How does a small helical protein grip a surface where greasy and polar groups sit side by side? The target is the bacterial large ribosomal subunit protein uL18, and the site spans strands and loops that mix aromatic rings, leucines, hydroxyl groups and lysines. The binder is a minibinder of 80 residues. Every structure and binding outcome here is computed, and none is measured.

Target sequence: MKLNKNKNIIKLLNKKNLPILKVFRSLTNIYSQVIDDKGKVLVSSNSLKLKNVSKNDQAVYVGNDIAEKCLNKKIKQVVFDRGSFRYIGRIKTLADSARSKGLKI

Starting binder sequence: SIQRLADLAQKAKNKADAADVIKEIDRYADKLENDESFSDEEKLSQYLDLWVMLNFMYEQYPSKALEAAIAKFKKLAGIQ

Predicted structure:
């Protein structure tokens, strides 16, 4: 399956045990978590509190917010795990915003 | 509505508040399951939103009740 193959590749590339940035999206919201190699959530961000905000602006907000939270915890670099989502649209926007805030992805 | 539940989850200040929000989330999900006005995709999207609300509260006020609810809604949302 695509998910299992993608996880195996990420595990192979992440030999430094960097935290993993996971992104989930629904029809109306976008969410992000940064987890360690044991699955513990270190920081997270979501769009739930944003009212009357476009899907693109939700992605910008969550990208900036997750990067800020990472940097506050001295997490300067993460491995991006897009799961089964393509690296376009809201997923790309989130990642670009996090990079602009200073998080190495 | 999802927005009302999101507001409740954000206002929760302790485990007791979170337990009340779990009850509201469960009540919403029971109605959603049988609501023919939503497609399967729309239901899964809403289960994901509910799962996120539960995780948001758990990060602030961990509890066994939240752990159980998170596991339930992870399954409903189709998350591994």
């Amino acid at each position: 399956m695509k998910l299992n193959k993608n996880k195996n590749i990420i595990k192979l590339l992440n030999k430094k045990n960097l935290p993993i940035l996971k992104v989930f999206r629904s029809l109306t919201n976008i969410y992000s978590q940064v987890i360690d190699d044991k699955g513990k959530v270190l920081v997270s961000s979501n769009s739930l509190k944003l009212k009357n905000v476009s899907k693109n602006d939700q992605a910008v907000y969550v990208g900036n917010d997750i990067a800020e939270k990472c940097l506050n915890k001295k997490i300067k670099q993460v491995v991006f795990d897009r799961g089964s989502f393509r690296y376009i649209g809201r997923i790309k926007t989130l990642a670009d915003s996090a990079r602009s805030k200073g998080l190495k992805i | 509505s999802i927005q009302r539940l999101a507001d409740l989850a954000q206002k929760a200040k302790n485990k007791a508040d979170a337990a009340d929000v779990i009850k509201e989330i469960d009540r919403y999900a029971d109605k959603l399951e049988n609501d023919e006005s939503f497609s399967d995709e729309e239901k899964l999207s809403q289960y994901l939103d509910l799962w996120v609300m539960l995780n948001f509260m758990y990060e602030q006020y961990p509890s066994k009740a939240l752990e159980a609810a998170i596991a339930k809604f992870k399954k409903l949302a189709g998350i591994q």

Each trial makes one mutation in the best design so far, initially the starting binder, and is judged against that design.

Problem: Determine whether predicted binding rises after W51→H, in the binder's third helix.

Solution: No, it falls steeply. Binder W51 rests against target F24, a strand residue, and with histidine no reliable binding arrangement emerges. The smaller, more polar ring probably covers the phenylalanine too poorly.

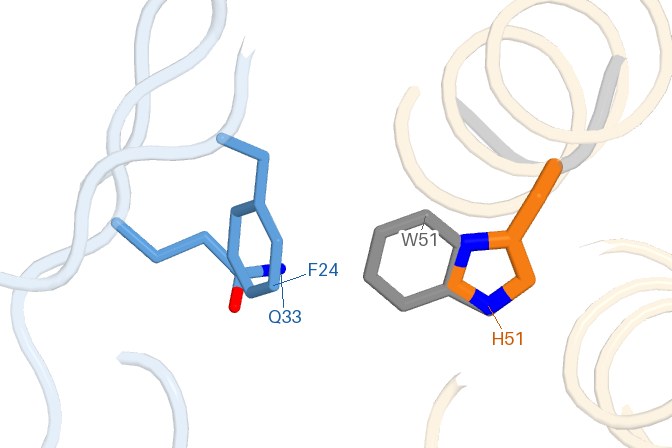
W51→H overlaid on the earlier pose, with the old side chain gray, the new one orange, and target F24 and Q33 blue. Dashes in these pictures mark polar contacts in a single prediction; some don't hold up in repeat predictions, and the text doesn't count them.

Problem: Is Q3→E, in the first helix, expected to weaken or strengthen association with the target?

Solution: It is expected to weaken it greatly. Binder Q3 lies against target K51, whereas the glutamate variant cannot be placed with confidence. An acid near a lysine looks attractive, so the contacts do not explain this loss.

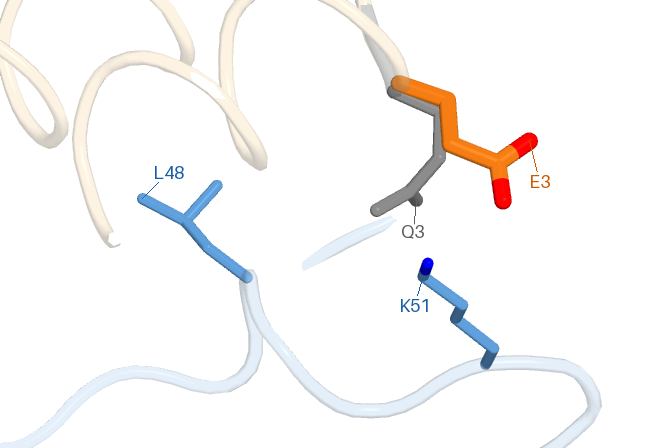
Q3→E overlaid on the earlier pose, with target L48 and K51.

Problem: Is W51→T a predicted upgrade over the best design so far?

Solution: No, it is a large downgrade. The model no longer settles on a complex. Threonine is short and polar, and like histidine it probably cannot replace the broad face that tryptophan offers target F24.

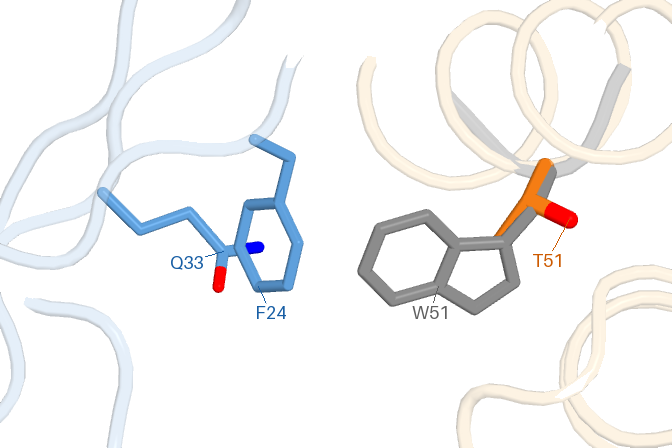
W51→T overlaid on the earlier pose, with target F24 and Q33.

Problem: Predict the direction in which S45→D, in the third helix, shifts affinity.

Solution: Downward; predicted affinity drops. Binder S45 touches target L27 and hydrogen bonds to its backbone, while the aspartate variant has no dependable placement. A larger, charged group that cannot donate a hydrogen bond may fit badly so close to this loop.

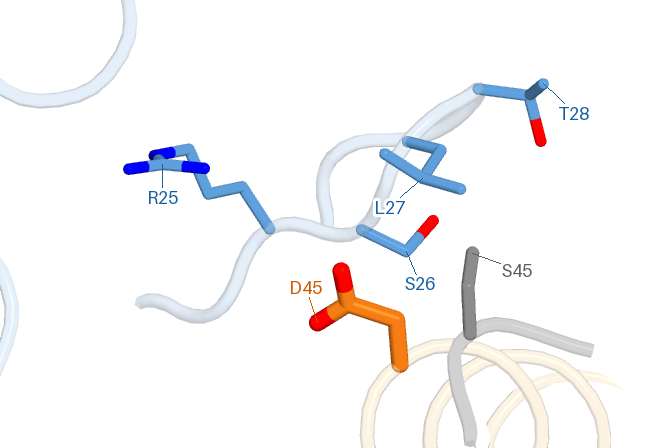
S45→D beside target R25, S26, L27 and T28.

Problem: True or false: the Q3→L variant would outperform the best design so far in modelled binding.

Solution: False, it would underperform. Glutamine's contact with target K51 gives way to an uncertain complex. Since both an acid and a hydrocarbon lose here, a neutral polar side chain may suit the position.

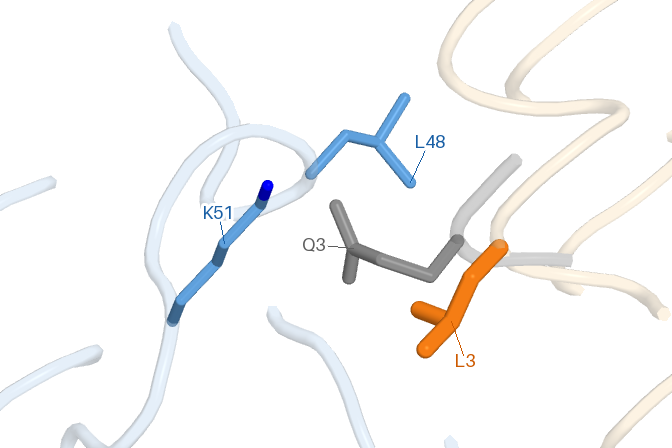
Q3→L beside target L48 and K51.

Problem: Does E42→R, in the third helix, outperform the best design so far at predicted binding?

Solution: No, they perform about alike, and glutamate stays. Binder E42 leans on target L27, whereas arginine finds no consistent partner and the binder sits differently. That shift makes the tie hard to attribute to any one contact.

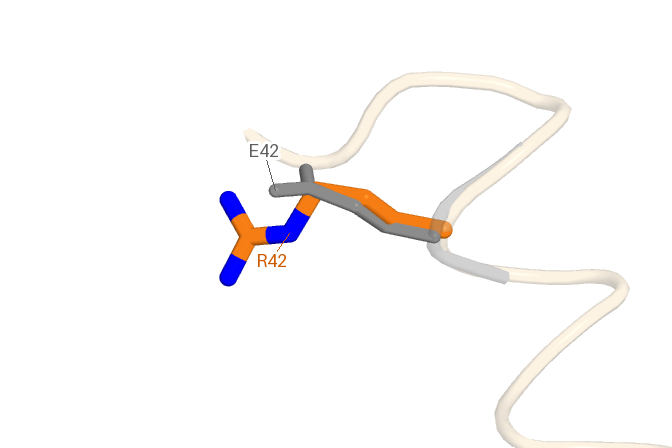
E42→R with the old binder overlaid on the new pose and no target residue close enough to draw.

Problem: Determine whether computed binding rises after V52→Q, in the third helix.

Solution: Yes, it rises sharply, and Q52 is carried forward. Valine touches target Y31, N46 and L48, while glutamine keeps only Y31. The binder's own L48 also loses its contact with target S26. An amide may suit this partly polar patch better than a branched hydrocarbon, but the contacts alone do not account for the gain.

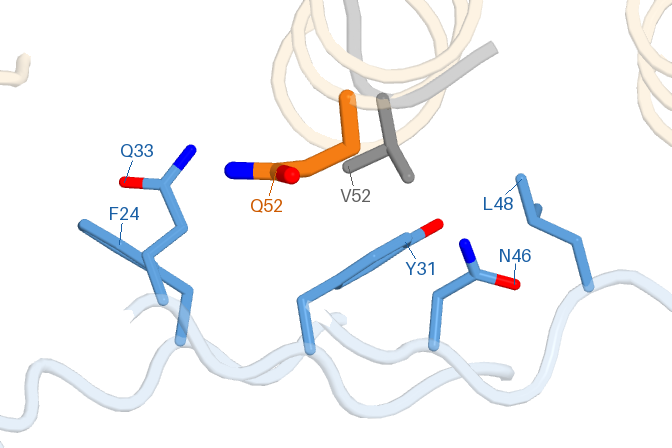
V52→Q among target F24, Y31, Q33, N46 and L48.

Problem: Does E42→H weaken or strengthen the modelled association?

Solution: It weakens it greatly relative to the Q52 design. Histidine lies against target L27 just as glutamate does, so the contacts offer no explanation. Losing the negative charge is a doubtful cause too, since arginine is tolerated in the starting design, albeit in another pose.

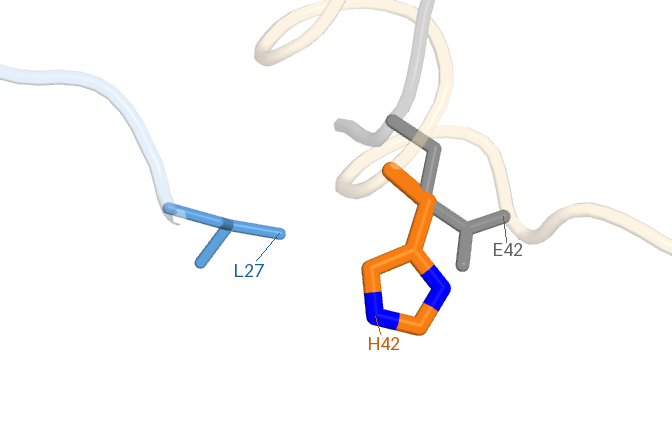
E42→H beside target L27.

Problem: Is E41→M, in the third helix, an upgrade for predicted binding?

Solution: No, it is a severe downgrade. Binder E41 only grazes target L27, yet the methionine variant lacks a convincing bound position. So slight a contact cannot explain the result, though the acid may help through its charge or by stabilizing the helix.

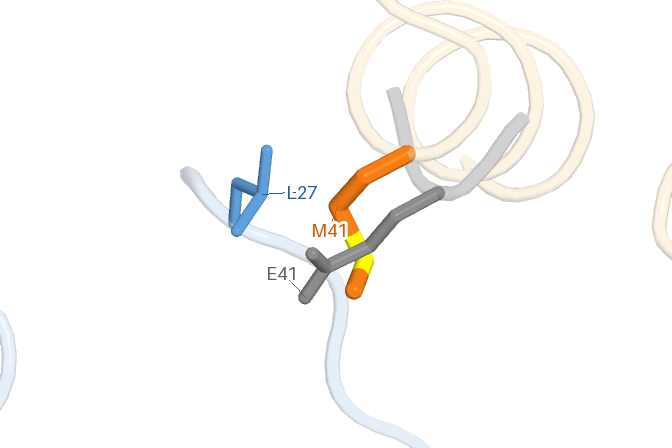
E41→M beside target L27.

Problem: Predict which way D49→T, in the third helix, moves affinity.

Solution: Downward; expected affinity drops a long way. Binder D49 hydrogen bonds to target S26, T28 and Y31, and with threonine the complex is poorly defined. A carboxylate can accept bonds from several hydroxyl groups at once, which threonine's single oxygen probably cannot match.

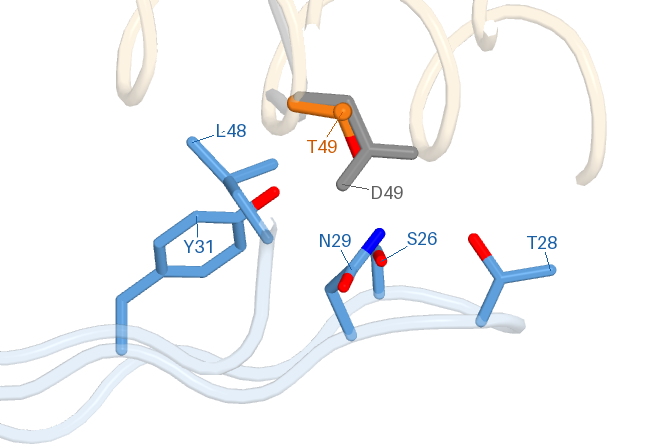
D49→T overlaid on the earlier pose, with target S26, T28, N29 and Y31.

Problem: True or false: L48→M, in the binder's third helix, would beat the best design so far in computed binding.

Solution: True, it would, and M48 is kept alongside Q52. Leucine contacts target F24 and Y31, while methionine contacts F24 and S26. Elsewhere, binder M53 loses touch with target L48. The flexible, unbranched chain may fit better where the target's strand turns into a loop.

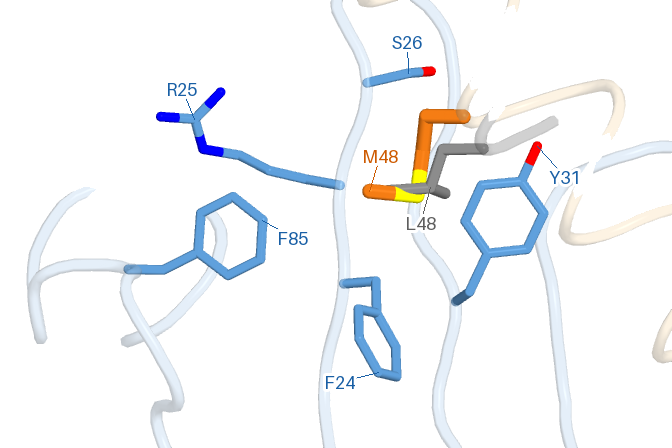
Binder L48→M among target F24, R25, S26, Y31 and F85.

Problem: Is the S45→P variant predicted to outperform the best design so far?

Solution: No, it underperforms badly. Serine hydrogen bonds to the backbone of target L27, and the proline variant yields no trustworthy complex. Proline has no hydroxyl to make that bond and may also distort the helix.

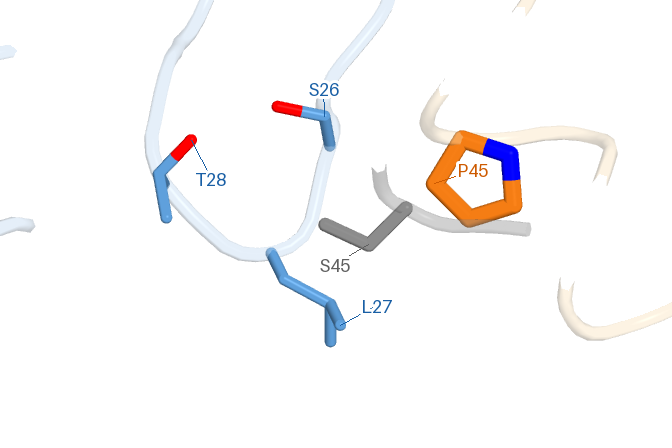
S45→P beside target S26, L27 and T28.

Problem: Determine whether modelled binding rises after Q10→L, in the first helix.

Solution: Yes, it rises, and L10 joins M48 and Q52 in the binder. Glutamine touches target K49, and leucine keeps that contact while also reaching target L48. The gain plausibly comes from nonpolar packing against that leucine and the hydrocarbon stem of the lysine.

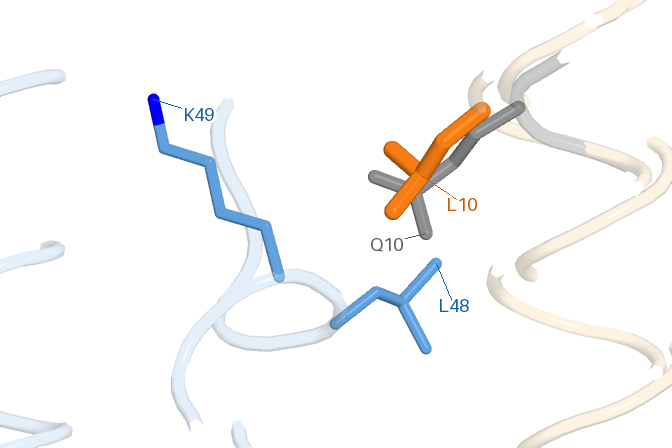
Q10→L beside target L48 and K49.

Problem: Does D49→L weaken or strengthen the predicted association?

Solution: It weakens it severely. Binder D49 by now hydrogen bonds to target S26, T28, N29 and Y31, and the leucine variant cannot be reliably positioned. Leucine is similar in shape but has no side-chain hydrogen bonding, which suggests, as threonine does, that the carboxylate matters.

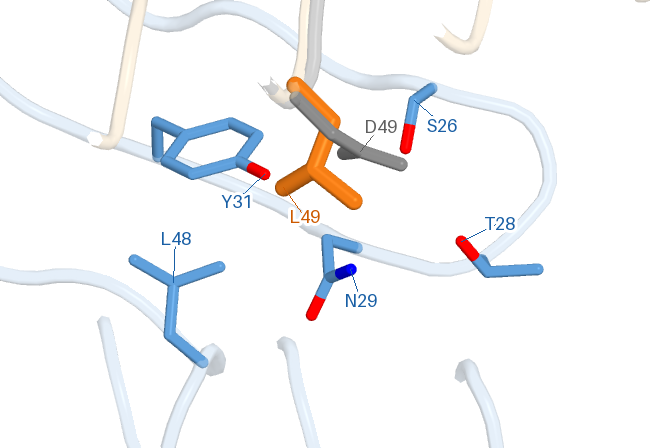
D49→L overlaid on the earlier pose, with target S26, T28, N29 and Y31.

Problem: Is E41→D an upgrade in computed binding?

Solution: No, it is a sideways move, and E41 stays. Glutamate rests on target L27 in this design, and the shorter aspartate just brushes it. Set beside the methionine result, this suggests that charge matters more here than reach.

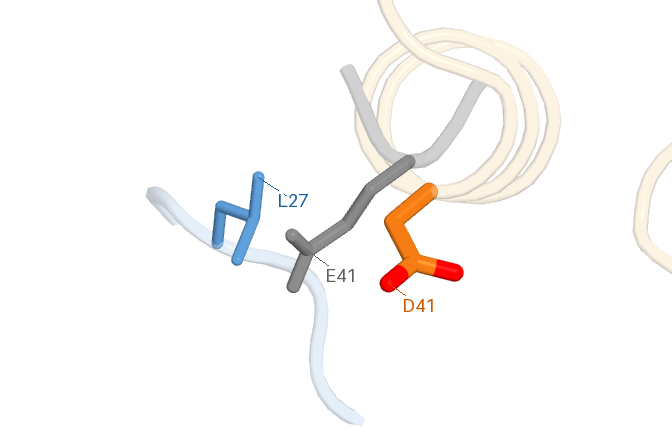
E41→D beside target L27.

Problem: Predict the direction in which S45→V shifts affinity.

Solution: Downward; predicted affinity falls heavily. With valine, no clear bound arrangement replaces the one in which serine meets target L27. Aspartate, proline and valine all lack the hydroxyl and all add bulk, so either feature could explain their losses.

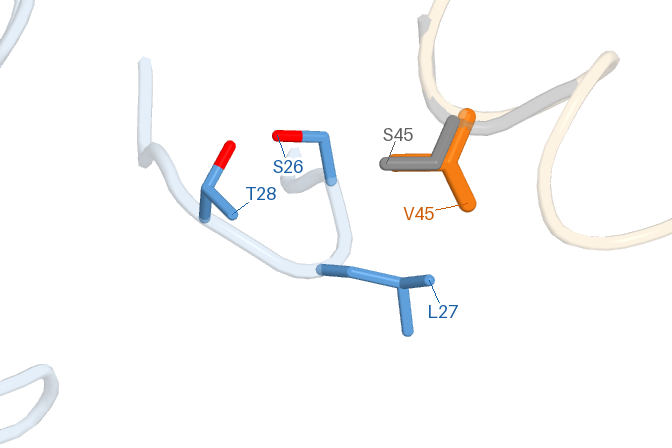
S45→V overlaid on the earlier pose, with target S26, L27 and T28.

Problem: True or false: the M48→V variant would outperform the best design so far in predicted binding.

Solution: False, it would underperform, so M48 stays. Methionine spans target F24 and S26, while valine keeps only S26. The short, branched side chain apparently cannot reach the aromatic ring.

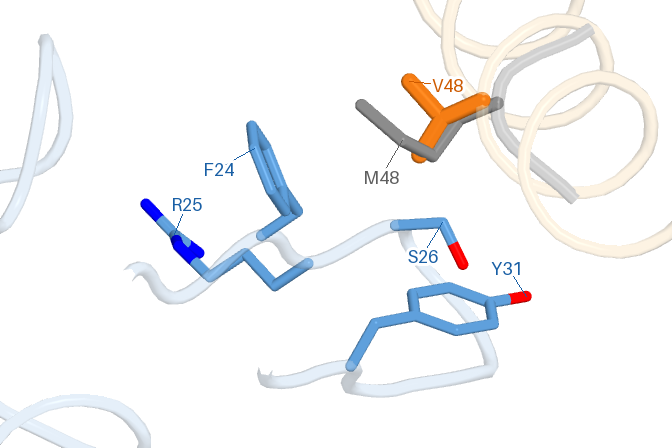
M48→V among target F24, R25, S26 and Y31.

The best design overall carries V52→Q, L48→M and Q10→L. It is predicted to bind far better than the starting binder, and its interface is modelled with confidence.

Final binder sequence: SIQRLADLALKAKNKADAADVIKEIDRYADKLENDESFSDEEKLSQYMDLWQMLNFMYEQYPSKALEAAIAKFKKLAGIQ

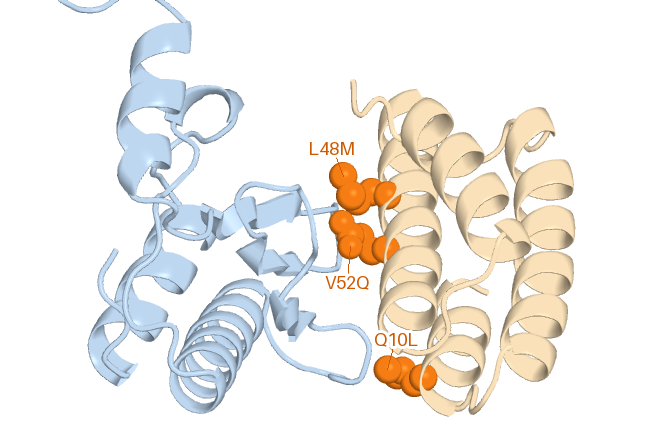
The whole final complex, with the target pale blue, the binder pale orange, and side chains that differ from the start as orange spheres.

What does this target want from a binder? The predictions favor a third helix that meets the target loop from S26 to N29 with compact polar groups. Binder S45 bonds to the backbone of target L27, and binder D49 bonds to target S26, T28, N29 and Y31. Nearby, they favor a large aromatic at binder position 51 and a flexible methionine at 48, both against target F24, with glutamine over valine at 52 against target Y31. In the first helix, they favor leucine at 10 against target L48 and K49.

Binder D7 forms a salt bridge with target K51, binder E59 hydrogen bonds to target S44, and binder M53 and I79 touch target L48 and F24 respectively, though no trial tests these positions.

The predictions argue against shrinking binder W51 or M48, adding bulk at S45, or removing the carboxylate of D49. They also favor keeping an acid at binder position 41, and avoiding histidine at 42 and glutamate or leucine at 3, even though these positions have little or no contact with the target in the final complex.